How does a small protein grip a surface where charged and oily side chains lie side by side? Burying a hydrophobic patch is rewarding, but a charge stripped of its water needs a partner in exchange. A nanobody faces this problem on an exonuclease domain-containing protein from Nocardiaceae, at a site built from strand, helix and loop.

Target sequence: MSVDGFVFVDLETTGTRAAEHEILEIGFALYSVDLEPVERFEMLAVTTGTAVLIERVRNDPAYDFITRMHTKNGLFAELEKQLVTLGDNVPEDLSGYESEIVDILARWGVDESTPLCGCSHRMDREFLDRWLPKVEAMFSYRMIDARSFCEAGAILDAGRTAERLQLVDEYGTANHRVAEDIHYAANLLRVFHDRAPIPFGA

Starting nanobody: QVQLQESGGGLVQPGGSLRLSCAASGSVSSIKAMGWYRQPPGKQREWVATIIGKLIISYADSVKGRFAISRDNAKNTVYLQMNDLKPEDTAVYYCNAYTEGGDSWGQGTQVTVSS

Predicted complex (target, then binder):
């Protein structure tokens, strides 16, 4: 059965270019037709190369912003802990997760008619195409980008849009972790369709 | 053709703990994911936690940090450790297994957190 509602994505990465950068965290969430959370999964994208990757990023001045961000939000520490937790079960590359991700998305009813939802997620989709191409291919080429409503609103009614963004921010801000960032994207979509935001963690 | 049997529910005071179990039998090799859902009084069933394969575990925001899902593959059993229980955790808790043929559900076990 096809999805009844919305499927959101967010990725955390080492940068903005799929050809040069790698995925660190993956999140997908199912929302109802009323834009209420139904189910979510999130995962740390650890592979046998992750320890070397983190060290390289930390030691490269070109990544200073990424390093500060993922140190502050705890992502690097969680990746290192997950490497220990998984031990011998750590896959060699992201393809080792792909069938499990496909299974849960299929359970939600994702098929080629399902638009991919998110916020400024064209970049995320490029990373999926590079690193998890079977996951990317499950979705329609169409997207629902919550940022587009903000951009249009800023042109059409800047004052109302500023009020809407302030309201969303009161219910939780993006912090470059997939669960919080998906929640933010869903609240943007809610507010621009005259629905109250939902508190993070409710 | 998967049968699920929950156990471990009961009455507990706020701040207390319970551990739910869900034993799977039948065509257990067809199971792709297992999880817990709950139905609070007068509300629709809501997702609590999922474990997929060996690698992916996820939680609803309302329980993250308080609940832990785990699995014993040798026994085909999934557990839900529930700590720091609150009155809003009161619900019938259902075990779920996702298979090629769709979802299988247990009969449910009542958890009551008295205020």
């Amino acid at each position: 059965m096809s999805v009844d509602g919305f499927v959101f994505v967010d990725l955390e990465t080492t940068g903005t270019r799929a050809a040069e950068h790698e995925i660190l965290e993956i999140g997908f969430a199912l929302y109802s037709v009323d834009l209420e959370p139904v189910e979510r999964f999130e995962m740390l994208a650890v592979t046998t190369g992750t320890a070397v990757l983190i060290e390289r990023v930390r030691n490269d001045p070109a990544y200073d912003f990424i390093t500060r961000m993922h140190t502050k939000n705890g992502l690097f520490a969680e990746l290192e802990k997950q490497l220990v937790t998984l031990g011998d079960n750590v896959p060699e590359d992201l393809s080792g997760y792909e069938s499990e991700i496909v299974d849960i998305l299929a359970r939600w009813g994702v098929d080629e008619s399902t638009p991919l939802c998110g916020c400024s997620h064209r970049m995320d989709r490029e990373f999926l195409d590079r690193w998890l191409p079977k996951v990317e291919a499950m979705f329609s080429y169409r997207m629902i980008d919550a940022r587009s409503f903000c951009e249009a609103g800023a042109i059409l009614d800047a004052g109302r849009t500023a009020e809407r963004l302030q309201l969303v921010d009161e219910y939780g801000t993006a912090n470059h972790r997939v669960a919080e960032d998906i929640h933010y994207a869903a609240n943007l979509l809610r507010v621009f369709h005259d629905r109250a935001p939902i508190p993070f963690g409710a | 053709q998967v049968q699920l049997q929950e156990s471990g529910g009961g009455l507990v005071q706020p701040g207390g703990s319970l551990r739910l179990s869900c034993a799977a039998s039948g065509s257990v090799s067809s199971i792709k994911a297992m999880g817990w859902y709950r139905q609070p009084p007068g509300k629709q069933r809501e997702w609590v936690a999922t474990i997929i394969g060996k690698l992916i575990i996820s939680y609803a925001d309302s329980v993250k940090g308080r609940f832990a899902i785990s699995r014993d593959n040798a026994k085909n059993t999934v557990y839900l450790q529930m700590n720091d229980l609150k009155p809003e955790d009161t619900a019938v808790y259902y075990c779920n297994a996702y298979t090629e043929g769709g979802d299988s559900w247990g009969q449910g076990t009542q958890v009551t957190v008295s205020s």

All structures and effects on binding here come from computer prediction, with no laboratory measurement behind them. Residues are numbered sequentially along each chain, not by an antibody scheme. Every swap is made in the binder and judged against the reference, the best design so far, which is initially the starting nanobody.

Trial 1. Is there any predicted binding penalty from Lys32Glu in CDR1?

Result: Yes, a large one, and the model cannot place the variant confidently. Lys32 packs against the target's Asp103 and forms a salt bridge with it. Glutamate probably turns that attraction into repulsion.

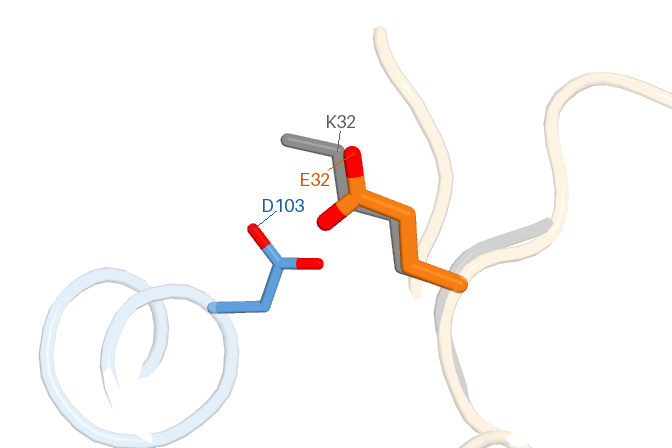
Lys32Glu overlaid on the reference pose near target Asp103, with the old side chain gray, the new one orange and target residues blue. The close-ups each come from a single predicted structure, whose polar contacts are dashed; the text follows the consensus of the predictions, so the two can differ.

Trial 2. True or false: a variant with Leu55Pro and Ile56Val in CDR2 would outperform the reference.

Result: False, it is predicted to underperform, with no reliable pose. Leu55 rests on target Leu86, Tyr97 and Glu100, and its backbone hydrogen-bonds to Glu100. Ile56 covers target Phe41, Met43 and Glu100. Proline lacks a backbone NH and valine is shorter than isoleucine, so either could be responsible.

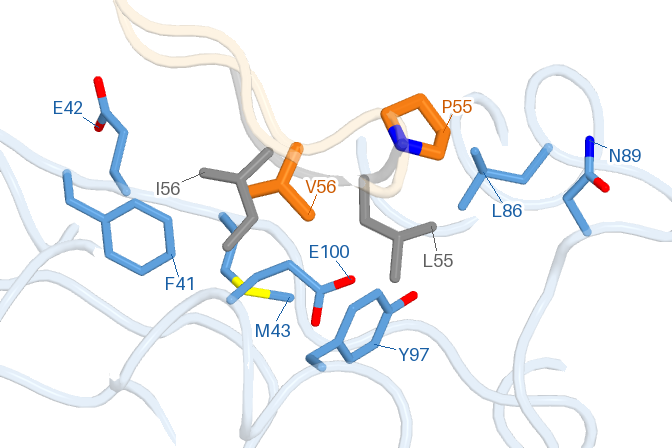
Leu55Pro and Ile56Val near target Phe41, Met43, Leu86, Tyr97 and Glu100.

Trial 3. Statement: Gly53Arg in CDR2 would impair recognition of the target. True?

Result: Not true; predicted recognition stays about steady, and the reference is unchanged. Gly53 only grazes target Glu100, whereas arginine forms a salt bridge with it, and binder Ser58 gains a hydrogen bond to the target's Glu42 backbone. But binder Lys54 and Leu55 lose their backbone bonds to Glu100, and Leu55 its packing there. Gains and losses seem to cancel.

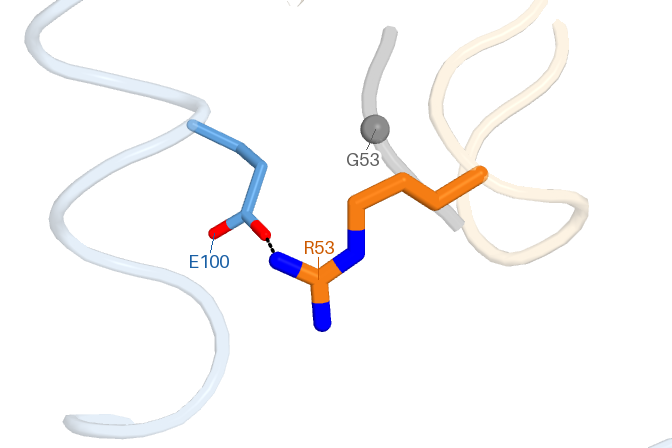
Gly53Arg beside target Glu100.

Trial 4. Does Asp103Leu in the binder's CDR3 carry a predicted penalty?

Result: Yes, a heavy one, with no trustworthy pose. The binder's Asp103 forms a salt bridge with target Arg107. Leucine offers neither charge nor hydrogen bonds, which likely leaves the arginine short of a partner.

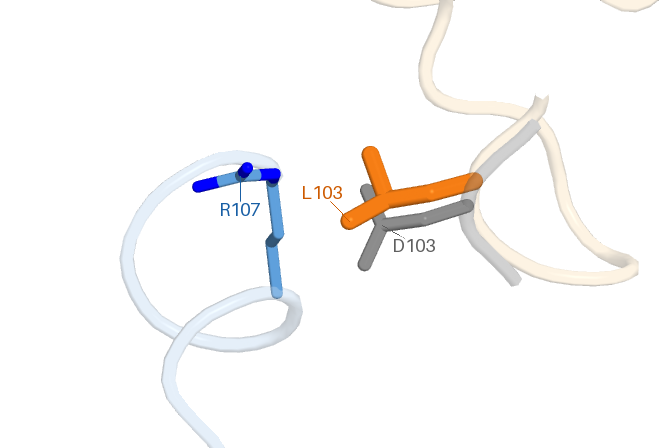
The binder's Asp103Leu beside target Arg107.

Trial 5. True or false: Gly53Met would bind the target better than the reference does.

Result: False, it is predicted to do far worse, and its placement is uncertain. A long side chain replacing the glycine next to target Glu100 may disturb the loop. Arginine could pay for that with a salt bridge, which methionine cannot make.

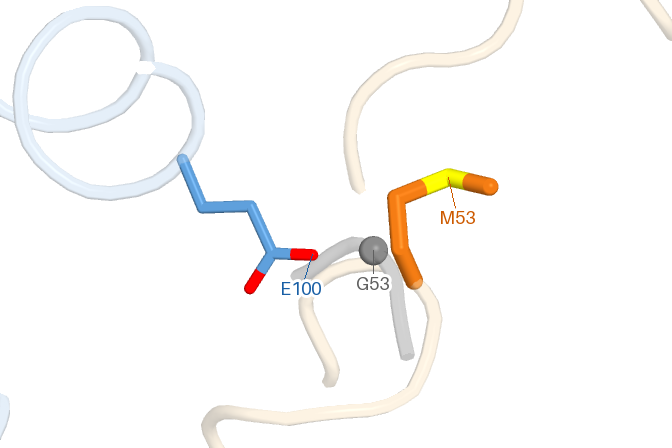
Gly53Met beside target Glu100.

Trial 6. Statement: Thr50Pro in CDR2 would impair recognition. True?

Result: True, recognition is predicted to suffer, and no convincing pose emerges. Thr50 makes only marginal contact with target Glu39 and Arg107, so lost contacts explain little. Proline may instead distort the binder's backbone.

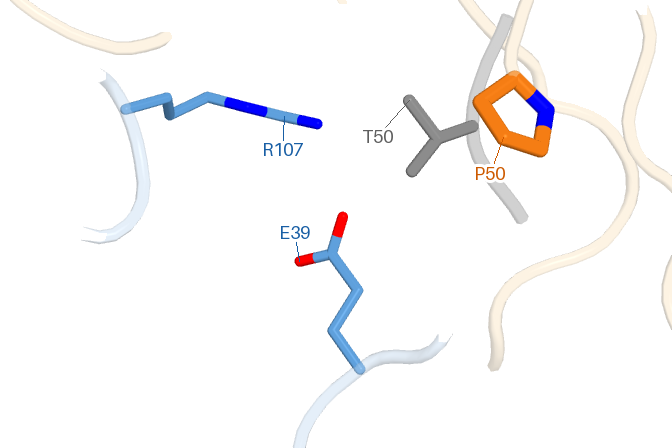
Thr50Pro near target Glu39 and Arg107.

Trial 7. Any predicted binding penalty from Ile56Leu?

Result: Yes, a penalty. Leucine keeps isoleucine's contacts with target Met43 and Glu100 but trades Phe41 for Ile101, and binder Leu55 loses its backbone bond to Glu100. Since the two side chains are isomers, the position of the branch appears to matter.

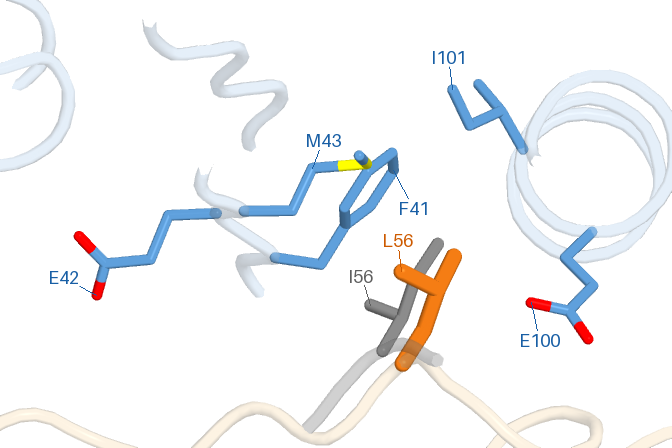
Ile56Leu among target Phe41, Met43, Glu100 and Ile101.

Trial 8. True or false: the Thr50Asn variant would outperform the reference.

Result: True, it is predicted to outperform it, and it becomes the reference. Where threonine merely brushes target Glu39 and Arg107, asparagine hydrogen-bonds to Glu39. Its amide reaches a little farther and is a natural donor for a carboxylate.

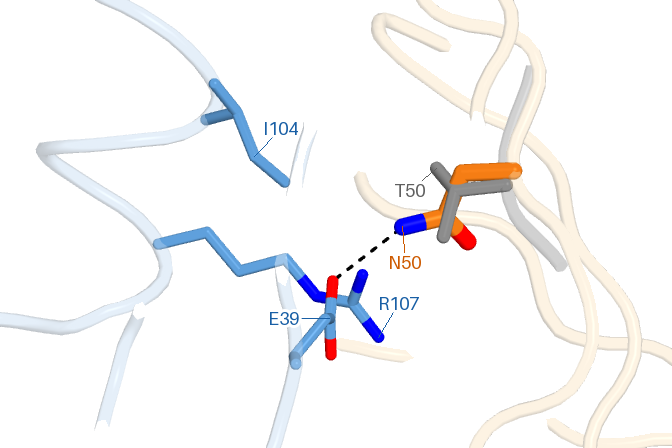
Thr50Asn near target Glu39, Ile104 and Arg107.

Trial 9. Statement: Ile52Val with Leu55Arg, both in CDR2, would impair recognition. True?

Result: Not true; predicted recognition improves, and both swaps enter the reference. Valine keeps isoleucine's packing on target Glu100 and Ile104 and adds Phe41. Arginine, like leucine, lies against target Tyr97, but it replaces a backbone bond to Glu100 with a salt bridge and hydrogen-bonds to the backbones of target Asn89 and Gly96. Binder Ser58 gains a bond to the target's Glu42 backbone, while Lys54 loses its bond to Glu100. Arginine's oily stem and charged tip seem suited to this mixed patch, but neither swap can claim the credit alone.

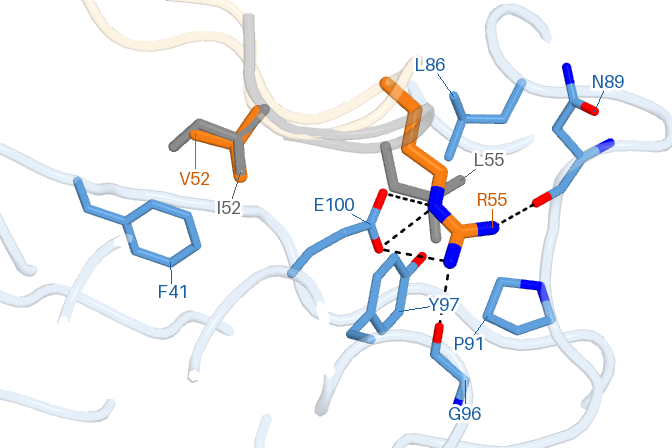
Ile52Val and Leu55Arg near target Phe41, Asn89, Gly96, Tyr97 and Glu100.

Trial 10. Is Tyr98Glu in CDR3 expected to cost any binding?

Result: Yes, a great deal, and the model settles on no dependable pose. Tyr98 packs against target Arg107. Glutamate might seem a good partner for arginine, but it gives up the broad aromatic face and may be repelled by the target's nearby Asp103.

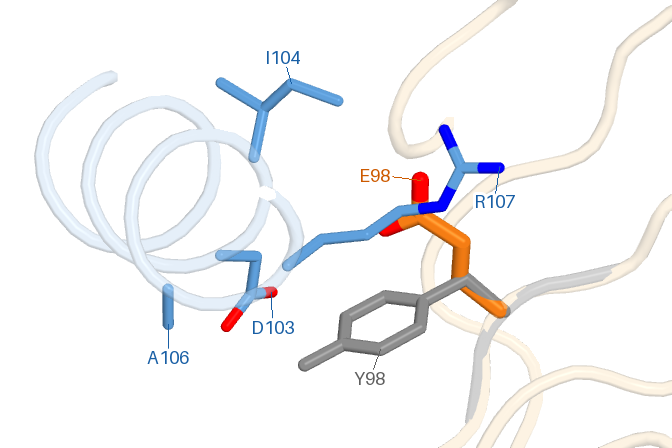
Tyr98Glu overlaid on the reference pose near target Asp103, Ile104, Ala106 and Arg107.

Trial 11. True or false: Asn50Asp would beat the reference at binding the target.

Result: False, it is predicted to fall far behind, with its pose in doubt. Asn50 hydrogen-bonds to target Glu39. Aspartate has almost the same shape, but it presumably puts a negative charge against that glutamate in place of a donor.

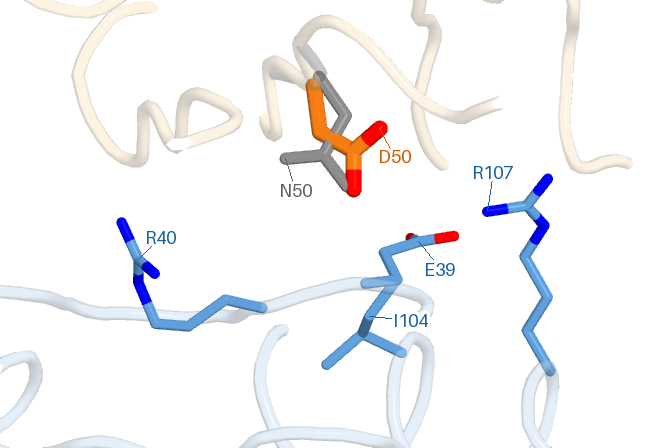
Asn50Asp overlaid on the reference pose near target Glu39, Arg40, Ile104 and Arg107.

Trial 12. Statement: Ile57Leu in CDR2 with Tyr98Val would impair recognition. True?

Result: True, predicted recognition is badly impaired, and the variant cannot be placed reliably. Ile57 hardly meets target Glu42, whereas Tyr98 leans on target Arg107. Losing the ring is the likelier cause, as trial 10 suggests, though the swaps are not separated here.

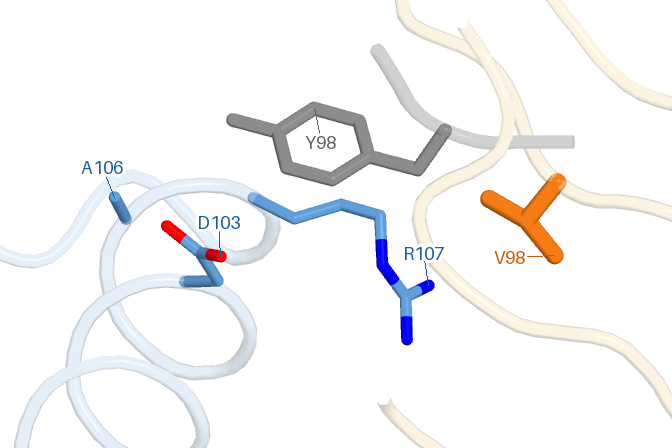
Tyr98Val near target Asp103, Ala106 and Arg107.

Trial 13. Any predicted binding penalty from Ala33Ile in CDR1?

Result: None; it is a bonus, and the swap joins the reference. Alanine has no consistent contact with the target, while isoleucine packs against target Asp103, Ile104 and Arg107. It probably fills a gap beside this helix, meeting Ile104 and the carbon stems of the charged residues.

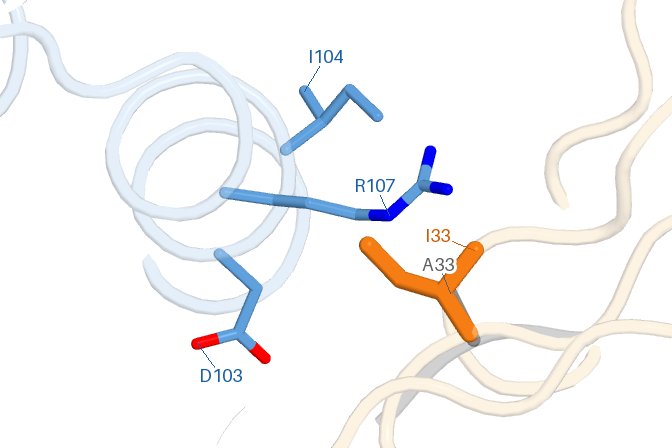
Ala33Ile near target Asp103, Ile104 and Arg107.

Trial 14. True or false: Lys54Gln in CDR2 with the binder's Asp103Asn would outperform the reference.

Result: False, the two are predicted to roughly tie, so neither swap is kept. Position 54 only skims target Glu100 with either side chain. Asn103 replaces the salt bridge to target Arg107 with a hydrogen bond. Taken with trial 4, this suggests that a polar partner matters more here than a full charge.

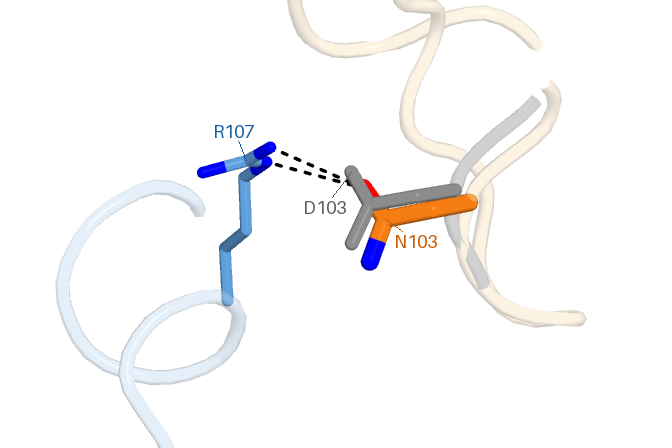
The binder's Asp103Asn beside target Arg107.

Trial 15. Statement: Ile56Thr would impair recognition. True?

Result: True, and the predicted loss is large. Ile56 now packs on target Phe41, Met43, Tyr97 and Glu100. Threonine keeps only the Phe41 packing and hydrogen-bonds to Glu100, while binder Val52 comes off target Ile104. Binder Lys54 regains its backbone bond to Glu100 and Tyr37 packs on target Arg107, but these gains apparently cannot replace the hydrophobic fit.

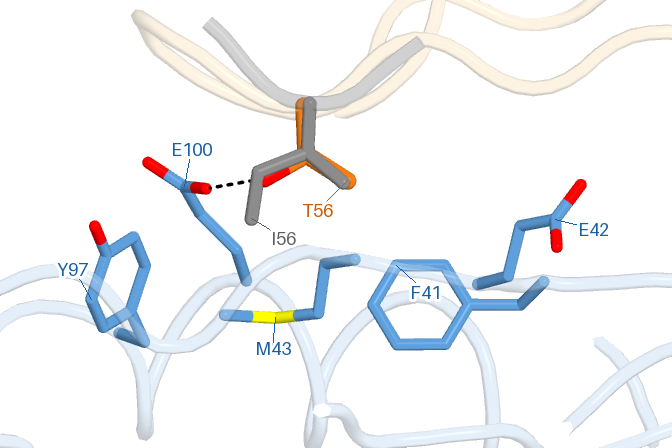
Ile56Thr among target Phe41, Met43, Tyr97 and Glu100.

Trial 16. Does the model predict a penalty for Ser58His in CDR2?

Result: Yes, a steep one. Serine hydrogen-bonds to the target's Glu42 backbone; histidine bonds to the Arg40 backbone instead and packs on Phe41. Binder Tyr37 gains packing on target Arg107, but Tyr59 loses its backbone bond to target Arg40, Val52 leaves target Ile104, and Asp61 leaves target Phe200. The ring may wedge the binder away from the strand.

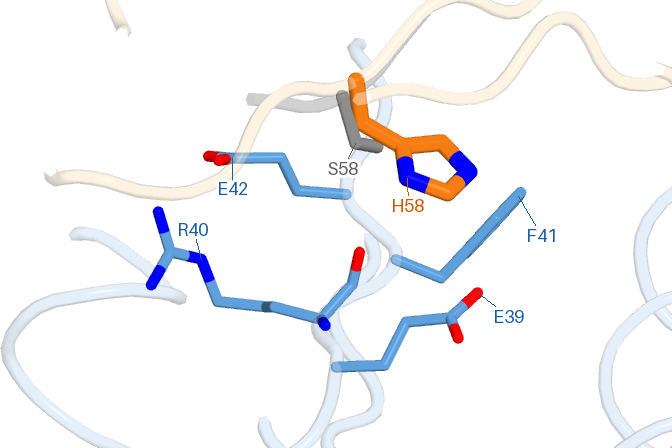
Ser58His beside target Glu39, Arg40, Phe41 and Glu42.

The best design is the reference from trial 13, carrying Ala33Ile, Thr50Asn, Ile52Val and Leu55Arg. It is predicted to bind far better than the start, with a confidently modelled interface.

Final nanobody: QVQLQESGGGLVQPGGSLRLSCAASGSVSSIKIMGWYRQPPGKQREWVANIVGKRIISYADSVKGRFAISRDNAKNTVYLQMNDLKPEDTAVYYCNAYTEGGDSWGQGTQVTVSS

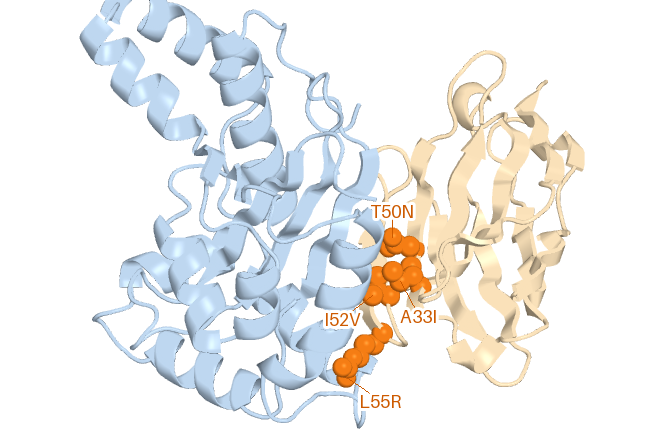
The final complex, with the target pale blue, the binder pale orange and side chains that differ from the start as orange spheres.

What does this target want? Along its strand, the predictions favor a neutral donor at binder position 50 for Glu39, a small serine at 58 for the backbone, and isoleucine at 56 over Phe41 and Met43. Around the helices they favor Val52 and Arg55 as a pair near target Glu100, a positive charge at 32 for target Asp103, and hydrophobic bulk at 33 against target Ile104. Target Arg107 is best met by an aromatic ring at 98 and aspartate or asparagine at binder 103. Binder Tyr37, Trp47, Tyr59, Asp61, Lys64 and Asn96 also make contacts, but their importance is untested.

The predictions argue against acids at 32, 50 and 98, proline at 50, methionine at 53, leucine or threonine at 56, histidine at 58 and leucine at 103. A new bond appears to help only when the fit around it survives.